# Side-chain requirements of a minibinder against a Chlamydiota type III secretion chaperone

The target was a type III secretion (T3S) chaperone from Chlamydiota, modelled with this sequence: MLDSYMQKLVKEMEIEESLASDVPGVYQFPIDEETTILISEIPRGFELTCSLSACPEKKQEEFLTSALFANLFSQGTEGCILGLDAEGEIVTLSRVIDYEIDYQEFRDLLEDFVNTAAQWKEEAAYYANA

The starting design was a 90-residue minibinder: MSWIEEFLEENFGISLDEFIERLQALLEAVKKTKSKSVVVSLLVRVFGKLLPDYPEEAYDFGKEVLKVLFDDEEEAEEVAREFEEALKER

The site centred on a target helix running from Gln60 to Phe73. Its hydrophobic face comprised Leu64, Ala67, Leu68, Phe69, Leu72 and Phe73, with the acidic Glu61 and Glu62 near one end. Beside it lay a short strand, Ile81 to Leu84, and the loop that followed. The binder met this surface mainly through its second and third helices.

Every structure and every effect on binding described here was computed, and none was measured. Each variant was made from, and compared with, the best design at that point, termed the template.

## 1. L42F

L42F was predicted to destabilize the complex severely. In the template, Leu42 of binder helix 3 rested against the target's Glu61, Leu64 and Leu68. With phenylalanine, no reliable binding arrangement emerged, so new contacts could not be assigned. The rigid ring may have been too large for a space that accommodated leucine.

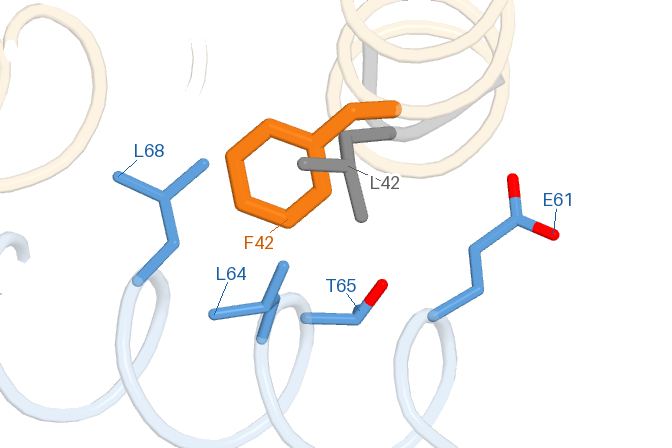
Binder mutation L42F near target Glu61, Leu64, Thr65 and Leu68, with the old side chain in gray, the new one in orange and target residues in blue. Here and below, any dashes link polar atoms that lie close in one sampled model; the text counts only contacts that most of the models share.

## 2. L26I

The L26I mutation in helix 2 was predicted to stabilize the complex. Leucine had bridged the target's helix and strand, touching Leu64, Ala67, Leu68, Gly83 and Leu84. Isoleucine kept Ala67, Leu68 and Gly83 but exchanged Leu64 and Leu84 for Leu82. Hydrogen bonds also appeared from the backbone of binder Arg22 to target Asn71, and between the backbones of binder Ala25 and target Leu84. Branching at the β-carbon may have let helix 2 settle more favorably against the strand. This variant became the template.

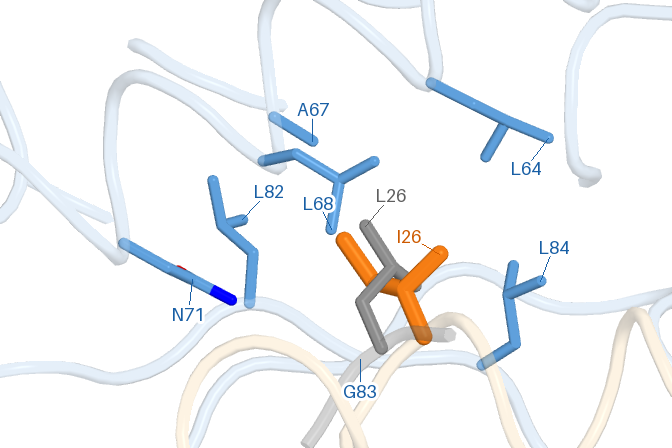
L26I with target Leu64, Ala67, Leu68, Asn71, Leu82, Gly83 and Leu84.

## 3. A29Y

Predicted stability of the complex fell with A29Y. Ala29, on binder helix 2, touched target Leu84, and tyrosine extended that contact to Asp85 and Ala86. The wider reach did not pay off, possibly because the ring crowded the target loop or shielded its aspartate from water.

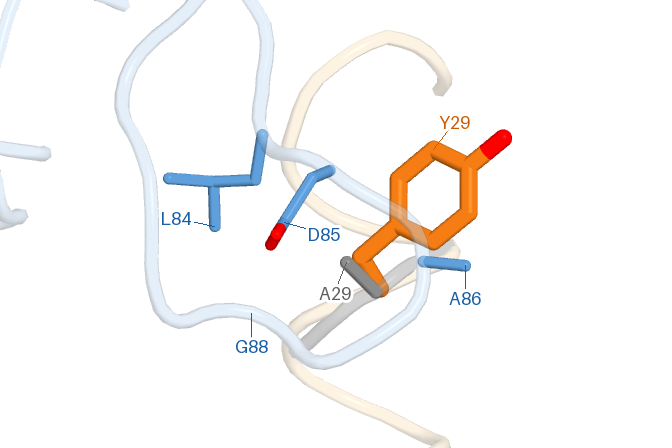
A29Y with target Leu84, Asp85, Ala86 and Gly88.

## 4. L42V

A smaller residue at binder position 42, introduced by L42V, was predicted to destabilize the complex. Valine met the same target residues as leucine (Glu61, Leu64 and Leu68), so the identity of its partners did not explain the loss. It probably filled the space less completely. Together with L42F, this suggested a narrow preference for leucine's size and shape.

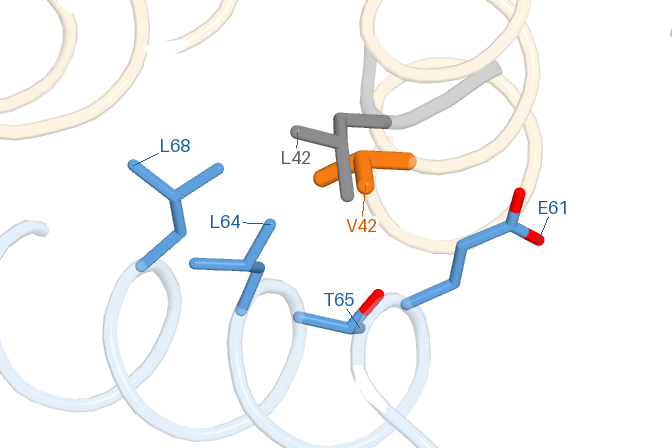
L42V with target Glu61, Leu64, Thr65 and Leu68.

## 5. R45F

R45F, in helix 3, was expected to destabilize the complex. The arginine had formed a salt bridge with target Glu61 while lying against Thr65, and phenylalanine preserved only the Thr65 contact. Binder Ser41 also lost its hydrogen bond to Glu61. A new contact between binder Val46 and target Leu72 apparently could not make up for stripping the carboxylate of these polar partners.

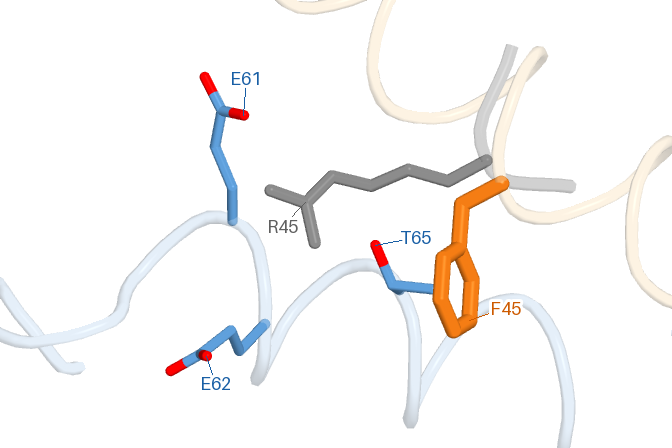
R45F with target Glu61, Glu62 and Thr65.

## 6. R22Q

The models indicated that R22Q would destabilize the complex. Arg22 of binder helix 2 lay across target Asn71 and Leu72, and its backbone was hydrogen-bonded to Asn71. Glutamine still touched Asn71 but lost both the bond and the Leu72 contact. Elsewhere, binder Phe12 reached target Leu72, while binder Leu50 parted from target Phe73. Arginine's longer aliphatic stem may have covered this end of the target helix better.

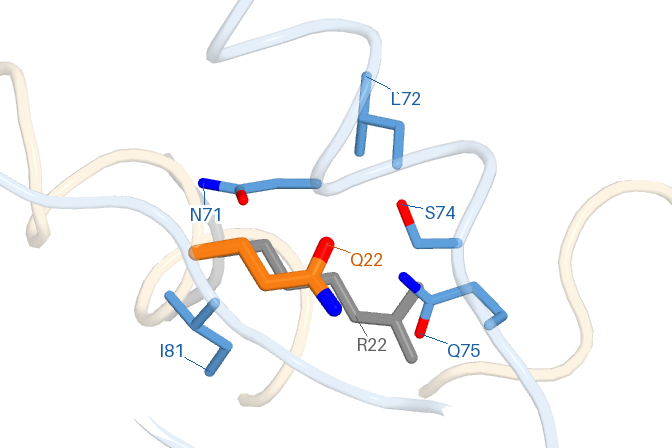
R22Q with target Asn71, Leu72, Ser74, Gln75 and Ile81.

## 7. V46W

V46W was predicted to make the complex less stable. Val46, in binder helix 3, contacted target Leu68, whereas tryptophan spread over Leu68, Phe69, Leu72 and Phe73. Other contacts appeared, including a hydrogen bond from binder Arg22 to target Ser74, although binder Lys34 left target Gln60. These mostly added contacts did not account for the result. One possibility was that fitting the bulky indole strained the surrounding interface.

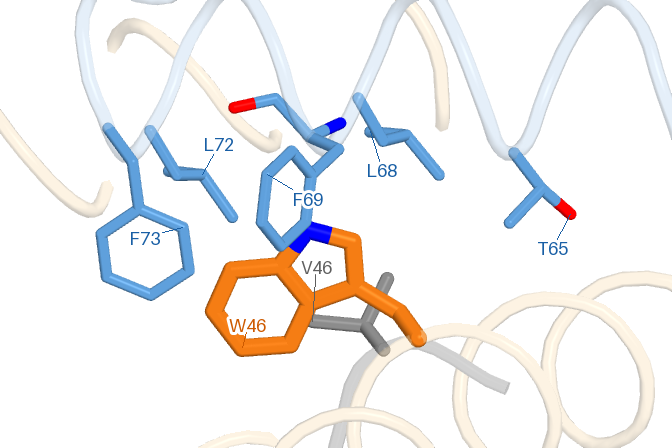
V46W with target Thr65, Leu68, Phe69, Leu72 and Phe73.

## 8. S41R

With S41R, the complex was predicted to be stabilized. Ser41 of binder helix 3 had offered target Glu61 a hydrogen bond, which arginine replaced with a salt bridge. A second positive charge, one turn from binder Arg45, plausibly suited this acidic patch.

The interface also shifted farther away. Binder Phe19 gained target Phe73, binder Glu21 gained target Ile81, and binder Arg22 bonded to the backbone of target Cys80. Meanwhile, the binder's Arg22, Lys34 and Leu42 lost contact with the target's Leu72, Gln60 and Leu68, respectively. The new template carried L26I+S41R.

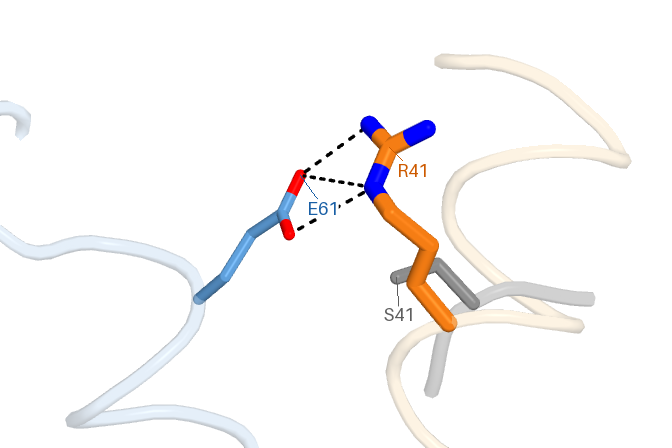
S41R with target Glu61.

## 9. E18F

Introducing E18F into helix 2 was predicted to destabilize the complex. The glutamate had no persistent target contact, and phenylalanine only grazed target Asn71, Leu72 and Ser74. The binder's Phe19 and Val46 both lost target Phe73, and its Arg22 lost a hydrogen bond to the backbone of target Asn71. The ring seemed to disturb established interactions while burying little surface itself.

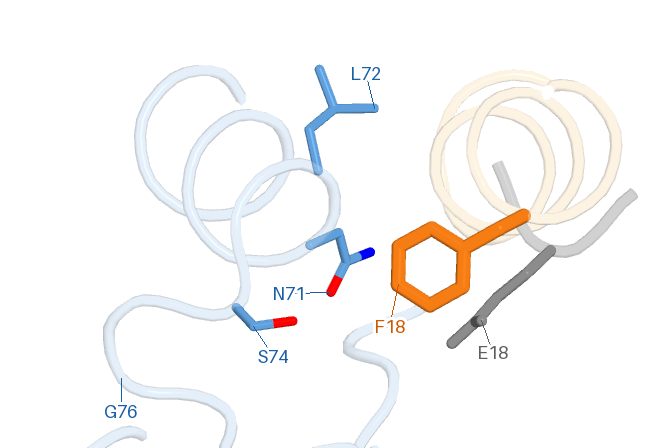
E18F with target Asn71, Leu72, Ser74 and Gly76.

## 10. A25P

A25P left the predicted stability essentially unchanged and was not carried forward. Proline kept the backbone hydrogen bond between this helix 2 position and target Leu84, and added a contact with target Ile81. Binder Arg22 traded a hydrogen bond to the backbone of target Asn71 for one to that of Leu72, and binder Glu21 left target Ile81. These and other exchanges appeared to balance, although proline, lacking an amide hydrogen, is generally a risk within a helix.

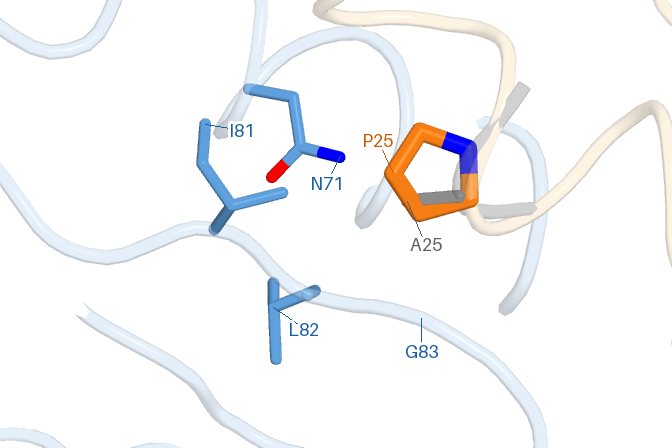
A25P with target Asn71, Ile81, Leu82 and Gly83.

## 11. E9A

No appreciable effect on the complex was predicted for E9A. Neither glutamate nor alanine at this position in binder helix 1 made lasting contact with the target, which was consistent with the charge being dispensable for recognition. The template kept Glu9.

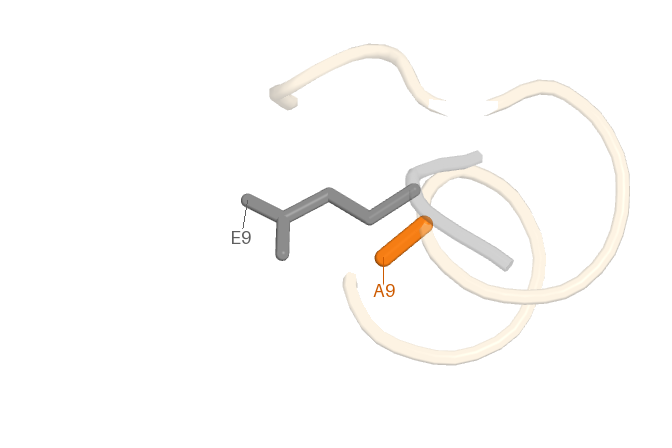
E9A, with no target residue near enough to be shown.

## 12. Q24A

Q24A was predicted neither to stabilize nor to destabilize the complex, and was not retained. Both side chains at this helix 2 position stayed clear of the target. Other contacts nevertheless moved: binder Leu42 regained target Leu68, for example, while binder Phe19 lost target Phe73. Such rearrangements evidently could occur with little net consequence.

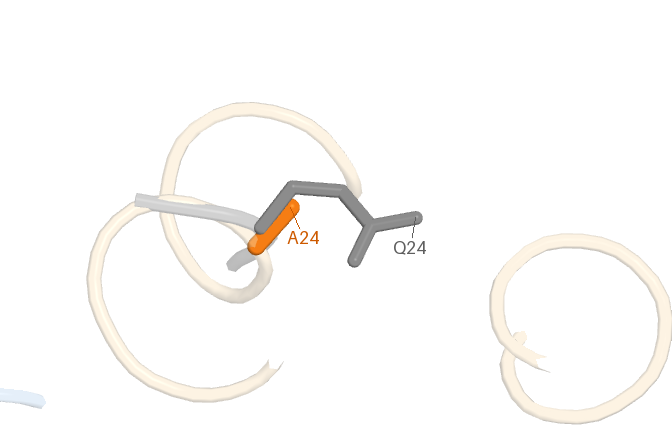
Q24A, with no target residue within drawing range.

## 13. K49R

The conservative mutation K49R was computed to be about neutral. Lysine and arginine at this position in binder helix 3 both lay against target Phe69. Either provides a long aliphatic stem and a positive tip suited to an aromatic ring, which may explain their equivalence. Lys49 remained in the template.

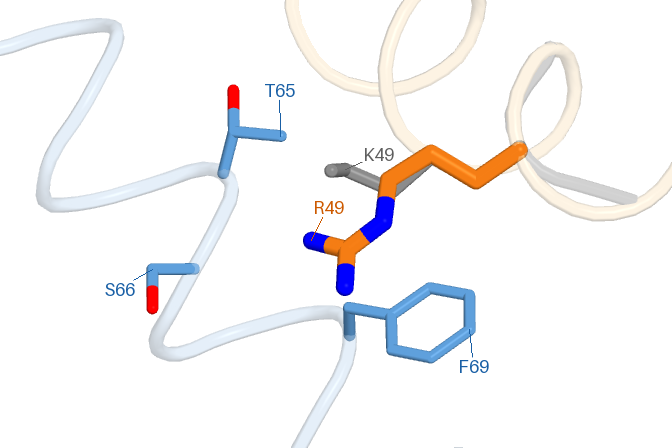
K49R with target Thr65, Ser66 and Phe69.

## 14. I26L

Restoring the original residue through I26L was predicted to destabilize the complex. Leucine again touched target Leu64 and Leu84 in place of Leu82, and the backbone of binder Arg22 lost its hydrogen bond to target Asn71. Binder Phe19 and Glu21 also lost target Phe73 and Ile81, though Arg22 regained target Leu72. The preference for isoleucine over leucine therefore held with either serine or arginine at binder position 41.

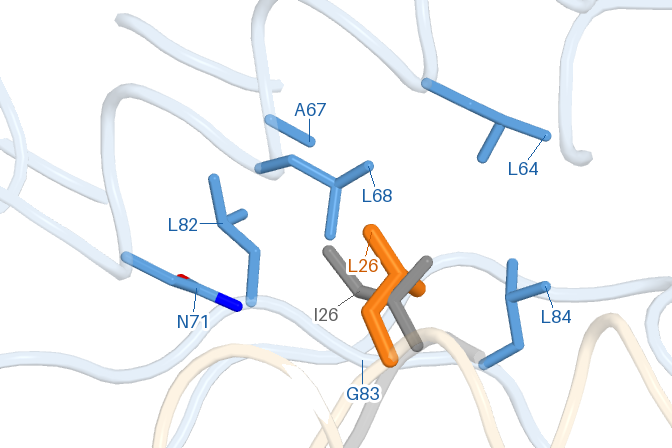
I26L with target Leu64, Ala67, Leu68, Asn71, Leu82, Gly83 and Leu84.

## 15. L27Y

A large destabilization of the complex was predicted for L27Y. Leu27 of binder helix 2 had rested on target Leu68, but tyrosine found no consistent partner on the target. Binder Leu50 also lost target Phe69, while binder Ile26 gained target Leu84. The larger, more polar side chain probably fitted poorly at the hydrophobic centre of the site, and may have disturbed the binder's own helix packing.

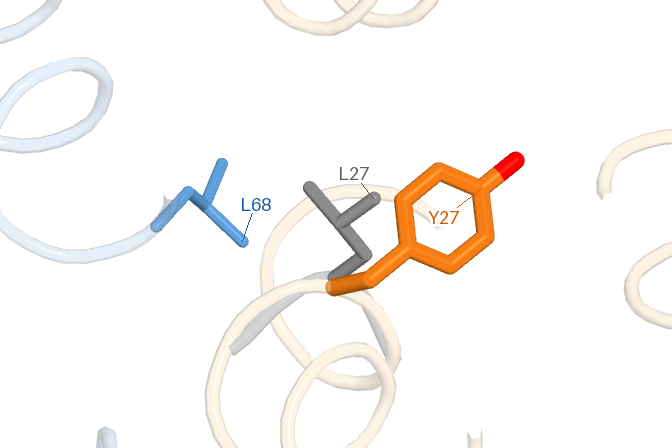
L27Y with target Leu68.

## 16. I26V

I26V was predicted to leave the complex about as stable as before, and the template kept isoleucine. Valine retained target Leu68 and gained Leu64, but gave up Ala67, Leu82 and Gly83; binder Leu42 also recovered target Leu68. Direct contact between position 26 and the target strand thus appeared dispensable. Because valine matched isoleucine and leucine did not, β-branching was the likelier basis of the preference.

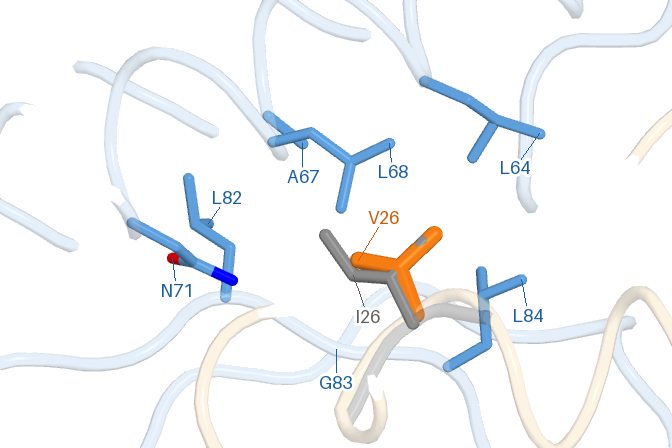
I26V with target Leu64, Ala67, Leu68, Asn71, Leu82, Gly83 and Leu84.

## The resulting design and what the target favored

The best design overall carried L26I+S41R. Its interface was modelled with confidence, and it was predicted to form a far more stable complex than the starting design.

Its sequence was: MSWIEEFLEENFGISLDEFIERLQAILEAVKKTKSKSVVVRLLVRVFGKLLPDYPEEAYDFGKEVLKVLFDDEEEAEEVAREFEEALKER

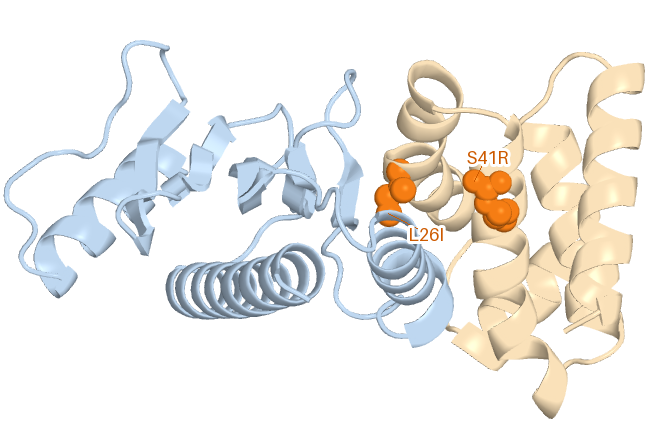
The whole final complex, with the target in pale blue, the binder in pale orange and the side chains that differ from the start as orange spheres.

The predictions favored closely fitted aliphatic side chains over the target's Leu64, Ala67 and Leu68. On the binder, this meant isoleucine or valine at position 26, leucine at 27 and 42, and valine at 46. Alanine was preferred to tyrosine at position 29, against target Leu84. The binder's Phe12, Phe19, Leu23, Phe47, Leu50 and Phe61 covered the target's Phe69, Leu72 and Phe73, although these binder positions were not varied.

At the edges of the site, the predictions favored long, basic side chains. Binder Arg41 and Arg45 paired with target Glu61, and Arg45 also reached Glu62. Binder Arg22 lay against target Asn71 and Ile81 and bonded to the backbones of Asn71 and Cys80. Either lysine or arginine served at position 49, beside target Phe69, while alanine at 9 or 24 and proline at 25 were tolerated without gain.

The models argued against shortening binder Leu42, replacing Arg22 or Arg45 with the uncharged residues tried, and introducing aromatic rings at positions 18, 27, 29, 42, 45 or 46. The costliest rings were those at 27 and 42, beside target Leu68. Even where a ring reached more of the target, the predictions favored the residue it had replaced.